The target is a beta/gamma crystallin 'Greek key' domain-containing protein from Clupeocephala.

Target sequence, possibly a single domain: MFGPTLEAYITMSKQSGGSYKIRIYSRPDFKGQMMELCDDCESTHESFQCRSIQSCNVMEGYWTLYEHPGFLGRQYFMAPGEYRKFTEWGAACATIGSFRRIAEF

Starting nanobody, numbered sequentially rather than by an antibody scheme: QVQLVESGGGSVQAGGSLRLSCAASGKTSSVKLYGWFRQAPGKEREGVAALDARSGSTYYADSVKGRFTVSLDNAKNTVYLQMNSLKPEDTALYYCAAQFVRLVDPLRPSFYFYWGQGTQVTVSA

In silico complex, binder last:
Amino acid sequence: MFGPTLEAYITMSKQSGGSYKIRIYSRPDFKGQMMELCDDCESTHESFQCRSIQSCNVMEGYWTLYEHPGFLGRQYFMAPGEYRKFTEWGAACATIGSFRRIAEF
Amino acid sequence: QVQLVESGGGSVQAGGSLRLSCAASGKTSSVKLYGWFRQAPGKEREGVAALDARSGSTYYADSVKGRFTVSLDNAKNTVYLQMNSLKPEDTALYYCAAQFVRLVDPLRPSFYFYWGQGTQVTVSA
């Protein structure tokens, strides 16, 4: 599987001007419960009713989704765009425990 | 992991003032946003005021701007809502809420995870 490196995402994030916005959804195709964030989420377990993120719209900035809370486990690098199901970001399941902006340093 | 207990509700005549308190306990150092919400009979819950616990930035619904003030006493882990120039339309059950993430819209009830039980405010004509 070939895709942009983390360093490439950091570079693209710098060029996009540092604005961050992501909508996450509990069901595919932007259905179910929605939350719109502009900052990191260290634990979906403590911030959301569900642990499944099945679709998302990366509206501003570049983000990393992580399998576990605390930015641990498998990670998925996300460019701005629509992701109508979790397989579109390369995941085998919808479990996301944390996520954060791709920001400098 | 955060418990919220509201107090200070009651009955007051139009033009009066009340101060609501929300005592927070538990994992309070992780709270990024505190919010005040209200629900009148037969209506949906709506955002009233919110406060960013670190920066101190405040957010208000248009219907309460200039009349209500939200504040936080970090030493007591207590959030206040000072309500002045009260109107009968302010009659509602008032809730305190908390969230561990910063939100694009801090006044949207569905984005808050931790909730108190509510305190009743009744404003008579």

All structures and effects described here come from computation, not from experiment.

The first variant carries F111->L and F113->L in the binder's CDR3. F111 rests on the target's strand residues M34 and M35, while F113 lies against target residues E46 through Q49. If both mutations are applied, binding is predicted to go down. The variant cannot be placed reliably on the target. Leucine may cover too little surface at one site or both, and the starting sequence remains the working design.

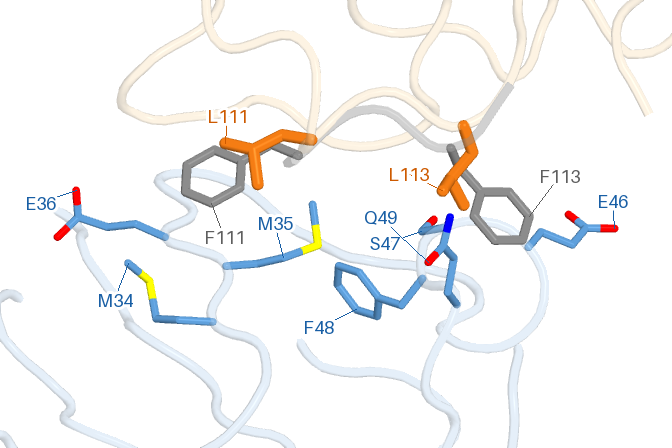
F111->L and F113->L near target M34, M35 and E46 through Q49, with old side chains gray, new ones orange and target residues blue. Dashes in these pictures mark polar contacts in a single prediction; the discussion ignores those that don't recur across predictions.

F100->S replaces a CDR3 ring that leans on E46 in the target's helix. Here the computed verdict is neutral. Serine only grazes target E46 and S47, and binder Y114 loses its hydrogen bond to the E46 backbone. The ring therefore seems dispensable, but with nothing gained, F100 stays.

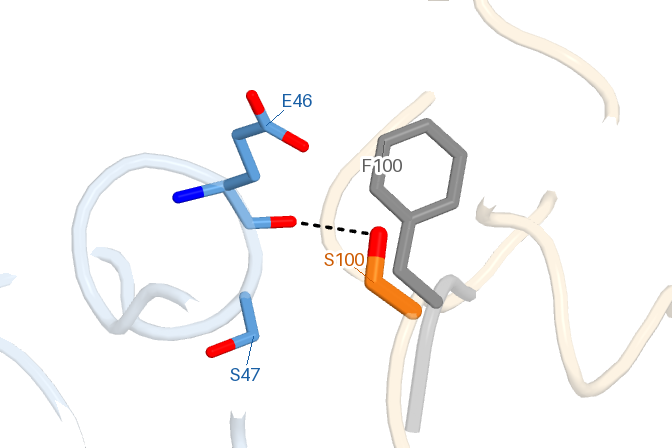
F100->S beside target E46 and S47.

Q99->K and F100->L change neighboring CDR3 residues. Q99 touches target S47 and hydrogen bonds to its backbone, while F100 contacts target E46. In simulations, this variant is predicted to bind less favorably than the working design, and its position is uncertain. Lysine may be a poor substitute for the neutral amide, although the leucine could also be responsible.

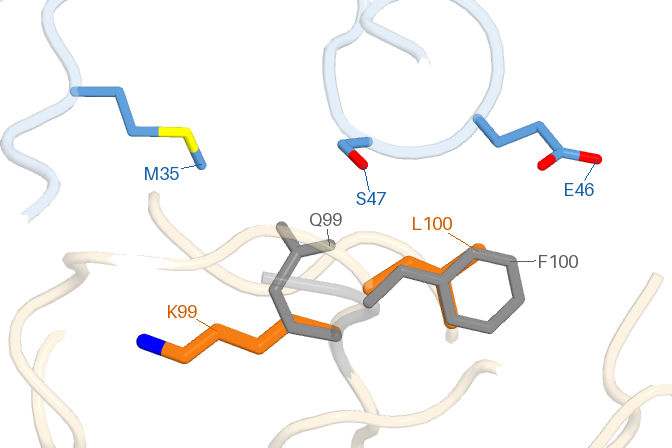
Q99->K and F100->L near target M35, E46 and S47, overlaid on the earlier design's pose.

F111->W and F113->A enlarge the binder's ring over target M34 and M35 and remove the one against target E46 through Q49. Given these mutations, the model expects improved binding. W111 keeps the methionine contacts, reaches target E36 and hydrogen bonds to the M34 backbone, which a phenylalanine side chain cannot do. The backbone of A113 hydrogen bonds to target Q49, and binder K27 now nestles against target E46. Either mutation could account for the gain, and both enter the working design.

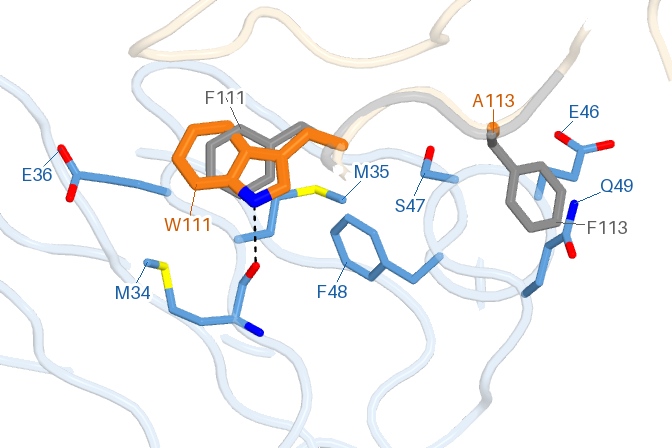
F111->W and F113->A with target M34 through E36 and E46 through Q49.

K27->F and Y114->P alter two binder residues that hold target E46: K27 in CDR1 by a salt bridge, and Y114 in CDR3 by a hydrogen bond to its backbone. If the pair is applied, predicted binding drops sharply. No dependable placement emerges. Phenylalanine has no charge and proline cannot donate a hydrogen bond, so both links are probably forfeited.

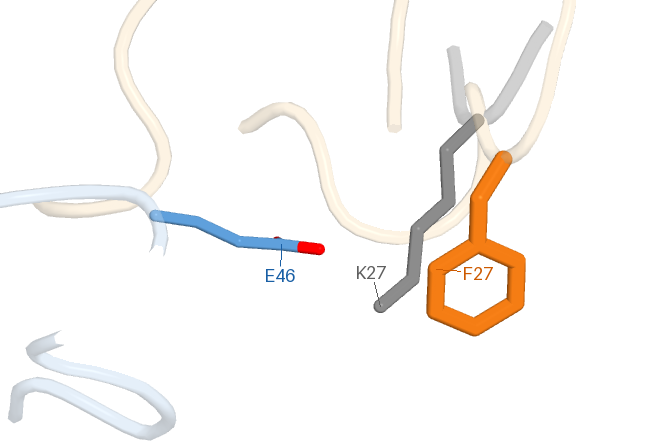
K27->F next to target E46.

F100->W enlarges the binder's ring beside target E46. For this mutation, the predicted verdict is strongly unfavorable, and the model finds no convincing complex. Since serine was tolerated here in the starting design, the likely problem is a lack of room for the larger ring.

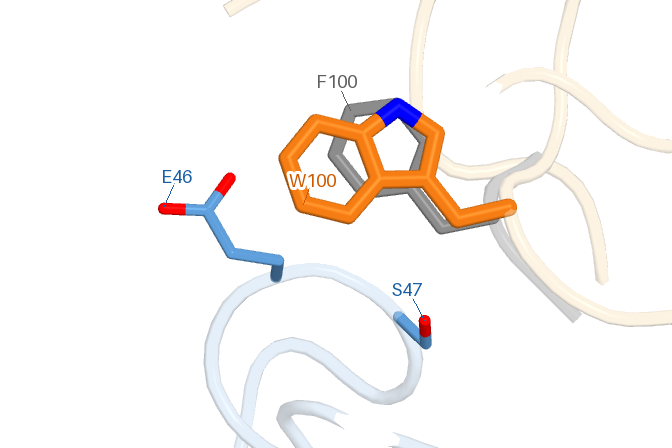
F100->W beside target E46 and S47.

The next variant combines V101->I and Y114->D in CDR3. V101 sits among target L37, C41 and S47, and Y114 bonds to the backbone of target E46. In simulations of the complex, the variant is expected to bind far less favorably than the working design and has no well-defined position. Isoleucine may crowd the valine's site, or aspartate may be repelled by E46.

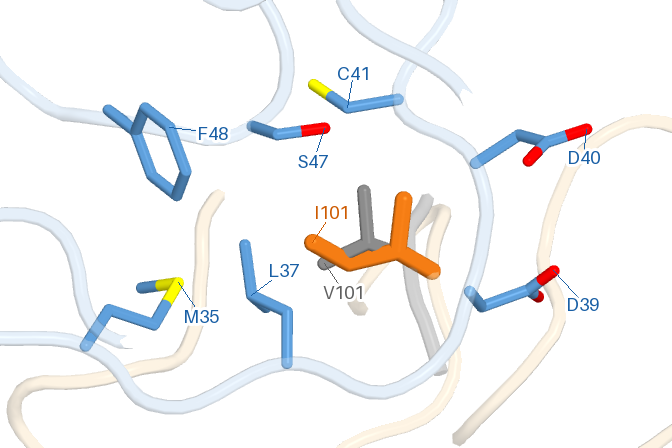
V101->I among target L37, C41 and S47.

V101->I is next paired with R102->D. Alongside the valine's contacts with target L37, C41 and S47, binder R102 forms a salt bridge with D39 in a target loop. Given this pair, the model expects greatly diminished binding and cannot settle on an arrangement. Placing a negative charge opposite D39 is a plausible cause, but the isoleucine may contribute.

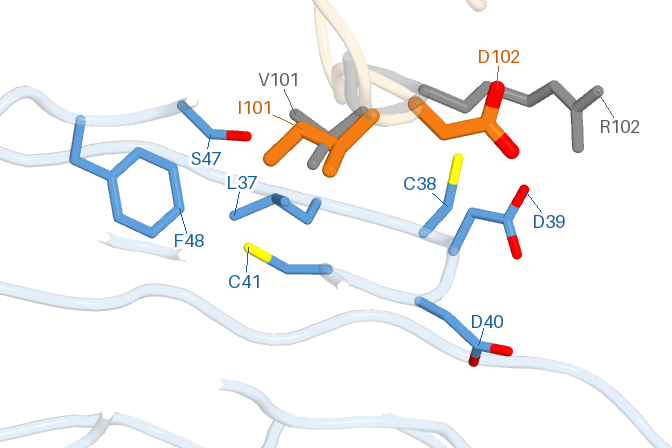
V101->I and R102->D near target L37, D39 and C41, overlaid on the earlier design's pose.

K32->S, R102->Q and Y114->V come together. In the working design, K32 of CDR1 and R102 both form salt bridges with target D39, and Y114 bonds to the backbone of target E46. If all three mutations are applied, binding is expected to fall steeply. The placement is unreliable. Neutral side chains cannot balance the charge of D39, which may explain the loss, though the tyrosine is gone too.

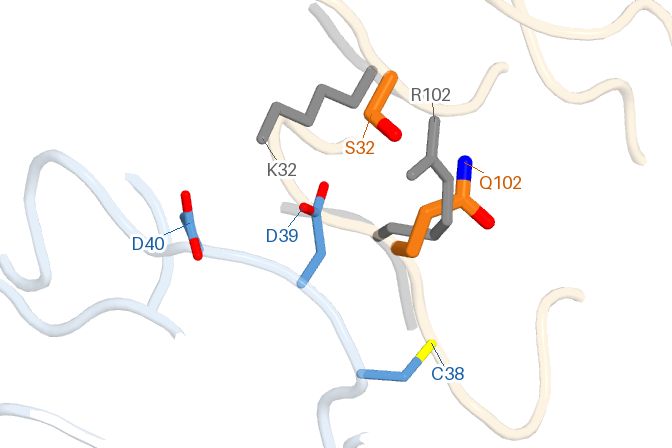
K32->S and R102->Q near target C38, D39 and D40.

Another variant carries K32->G, L103->S and V104->I. K32 pairs with target D39, and L103 in CDR3 rests on target M35. V104 contacts target E36, L37 and C38 and shares a backbone hydrogen bond with E36. For this set, the computed verdict is strongly unfavorable, with no trustworthy geometry. Lost charge, lost hydrophobic contact and added bulk at 104 are all possible causes.

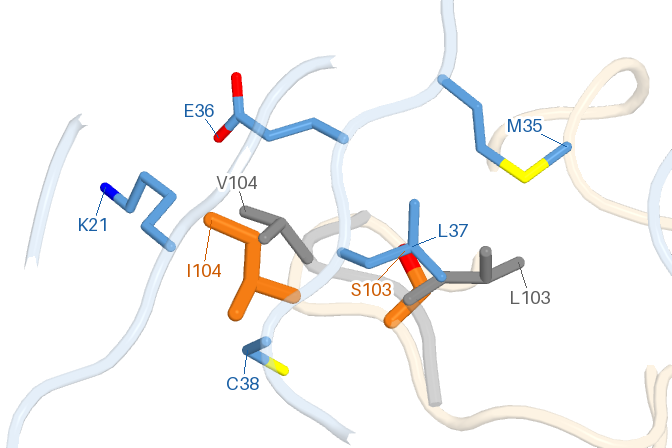
L103->S and V104->I along target M35 through C38, overlaid on the earlier design's pose.

F100->R exchanges the binder's ring at target E46 for a long, positive side chain. In simulations, the variant is predicted to bind far less favorably than the working design and finds no clear position. A nearby glutamate does not guarantee a useful salt bridge. Like tryptophan, arginine may reach too far for this site.

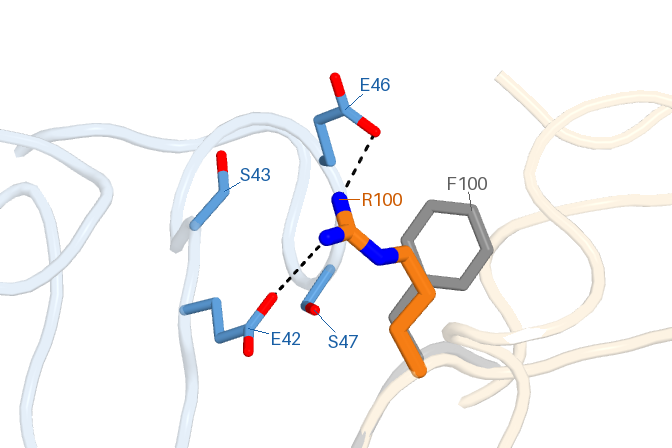
F100->R near target E42, S43, E46 and S47.

V101->L lengthens the binder side chain lying among target L37, C41 and S47. Given this mutation alone, the model expects diminished binding. The complex is too uncertain to assign contacts. Together with the isoleucine variants, this suggests that the site has little room beyond the size of valine.

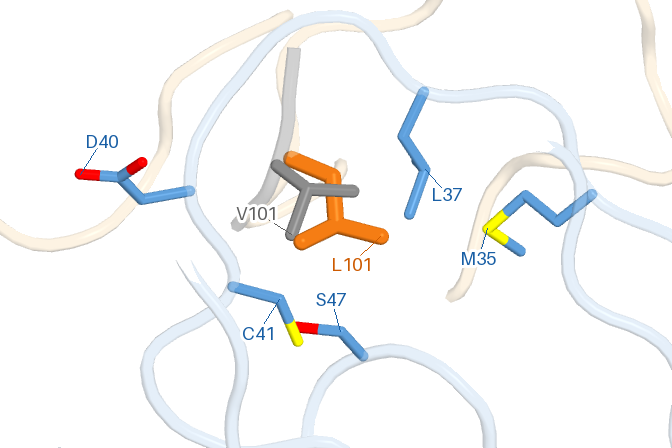
V101->L among target L37, C41 and S47.

V104->S puts a small polar side chain where the binder's valine contacts target E36, L37 and C38 and bonds backbone to backbone with E36. If it is applied, predicted binding goes up. Serine keeps the backbone pairing and adds hydrogen bonding to both the side chain and backbone of E36. Contact with L37 and C38 is lost, and binder K27 lies less closely against target E46. A small hydroxyl apparently suits this exposed, charged part of the strand, and S104 joins the working design.

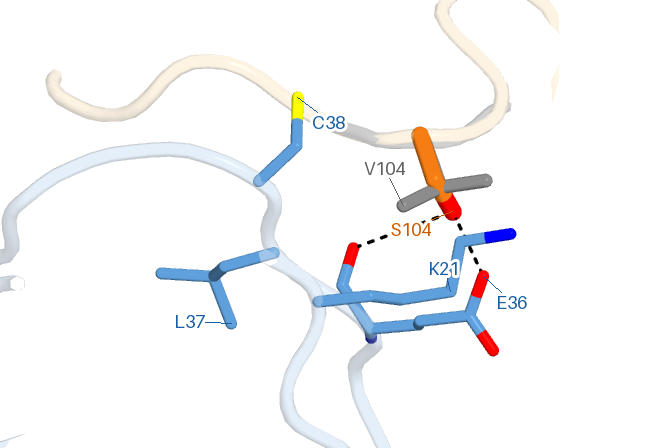
V104->S with target K21, E36, L37 and C38.

V31->I, V101->T and L103->I are made together. V31 in CDR1 has no consistent target contact, V101 touches target L37, C41 and S47, and L103 rests on target M35. Looking at this combination, the predicted verdict is strongly favorable. T101 keeps the L37 contact, gives up C41 and S47, and hydrogen bonds to the backbone of target D40. I103 still covers M35, I31 still has no lasting contact, and binder Q99 gains a further hydrogen bond to S47. Threonine offers a hydroxyl in a valine-like shape, an attractive explanation, but no variant isolates it. All three mutations pass into the working design.

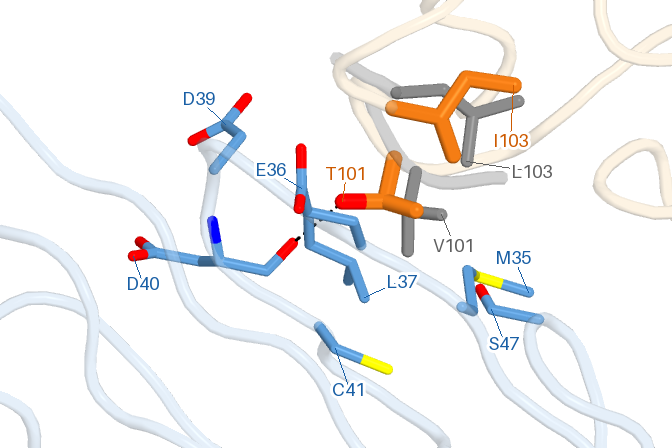
V101->T and L103->I near target M35, L37 and D40.

The next variant carries K27->R, T101->N and S104->T. K27 forms a salt bridge with target E46, T101 contacts target L37 and D40, and S104 hydrogen bonds to target E36. In simulations, the variant's computed binding is far less favorable than that of the working design. R27 keeps the salt bridge, and T104 keeps the E36 bonds while also touching target C38. N101 contacts L37 and target C41 but hydrogen bonds to target S47 instead of D40. Binder Q99 loses part of its hold on S47, and binder A113 loses its bond to target Q49. Asparagine may be disturbing its neighbors, though the three effects cannot be separated.

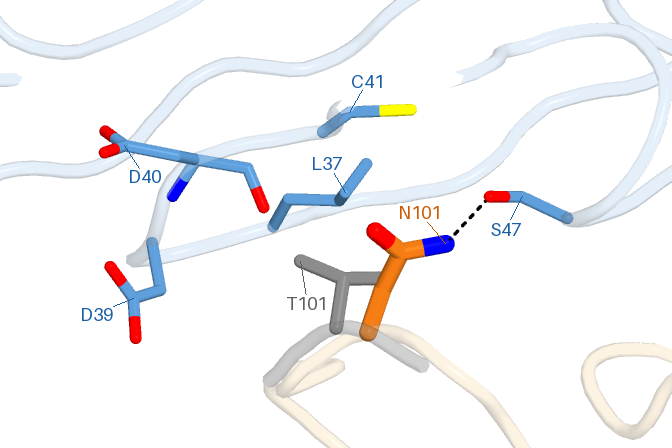
T101->N with target L37, D40, C41 and S47.

S104->W replaces the binder's hydroxyl at target E36 with a large ring. Given this mutation, the model expects greatly diminished binding. Tryptophan keeps the backbone pairing and lies against target K21, E36 and C38, but the side-chain hydrogen bond to E36 disappears. The added surface apparently cannot make up for bulk in place of a small polar group.

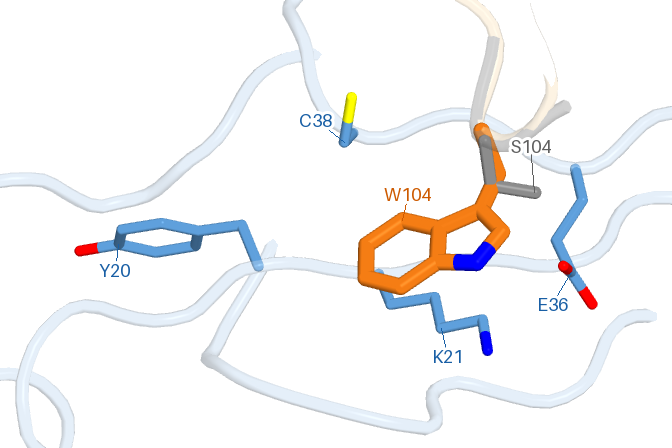
S104->W with target Y20, K21, E36 and C38.

S104->R and A113->M lengthen two binder residues, the serine bonded to target E36 and the alanine whose backbone bonds to target Q49. If both are applied, predicted binding goes down sharply. R104 forms a salt bridge with E36 but brings its positive charge close to target K21. M113 touches target E46, S47 and Q49 without the backbone hydrogen bond. Repulsion, the lost bond or both may outweigh the new contacts.

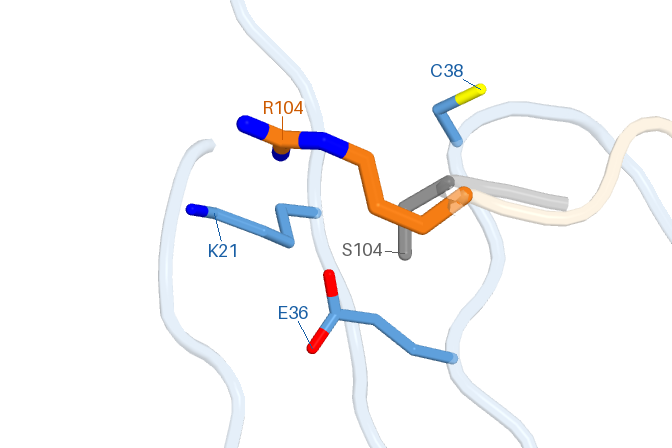
S104->R with target K21, E36 and C38.

F100->A, R102->I and S104->L place aliphatic side chains along CDR3. F100 leans on target E46, R102 pairs with target D39 and shares a backbone bond with target C38, and S104 bonds to target E36. Here the computed verdict is strongly unfavorable, and the binder's position is unresolved. Removing the polar partners of D39 and E36 seems a likelier cause than shrinking residue 100.

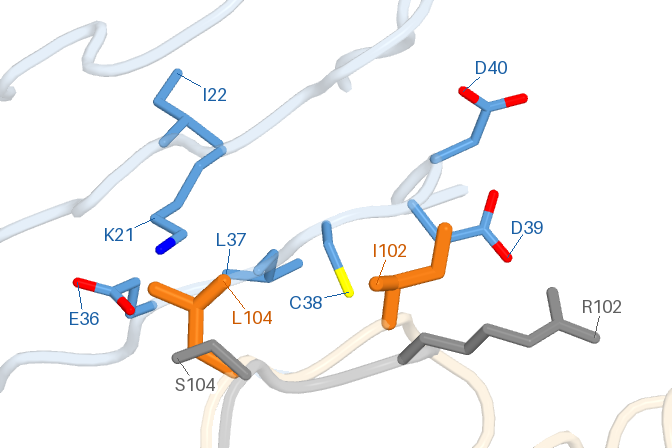
R102->I and S104->L near target K21, E36, C38 and D39, overlaid on the earlier design's pose.

The best design overall carries V31->I, V101->T, L103->I, V104->S, F111->W and F113->A. It is predicted to bind far better than the starting nanobody, with a confidently modelled interface.

Final sequence: QVQLVESGGGSVQAGGSLRLSCAASGKTSSIKLYGWFRQAPGKEREGVAALDARSGSTYYADSVKGRFTVSLDNAKNTVYLQMNSLKPEDTALYYCAAQFTRISDPLRPSWYAYWGQGTQVTVSA

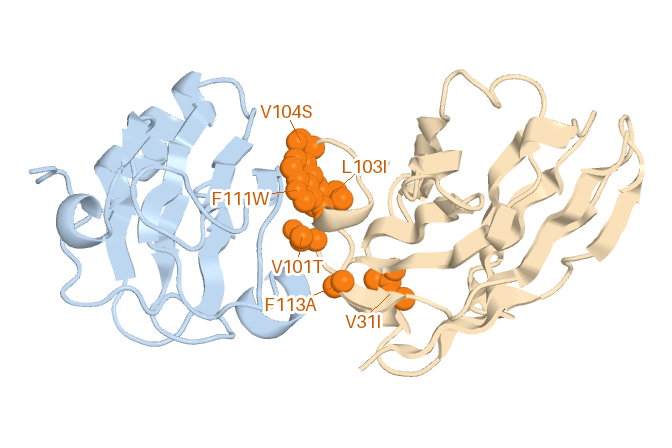
The whole final complex, with the target pale blue, the binder pale orange and side chains that differ from the start as orange spheres.

Against this target, the predictions favor a CDR3 that follows the strand from M34 to L37, with hydrophobic cover for its methionines from binder I103 and W111. They favor small hydroxyl side chains at binder positions 101 and 104, threonine toward the backbone of target D40 and serine toward target E36. Of these choices, only the serine is supported by a mutation made alone.

The best-modelled design also keeps binder K32 and R102 opposite target D39, and binder K27 opposite target E46. Around the target's helix and the loop after it, binder Q99, Y114 and a small A113 supply hydrogen bonds. The predictions argue against tryptophan or arginine at binder position 100 and against bulkier side chains at 101 and 104. Less directly, they discourage removing the positive charges facing target D39 or adding one near target K21.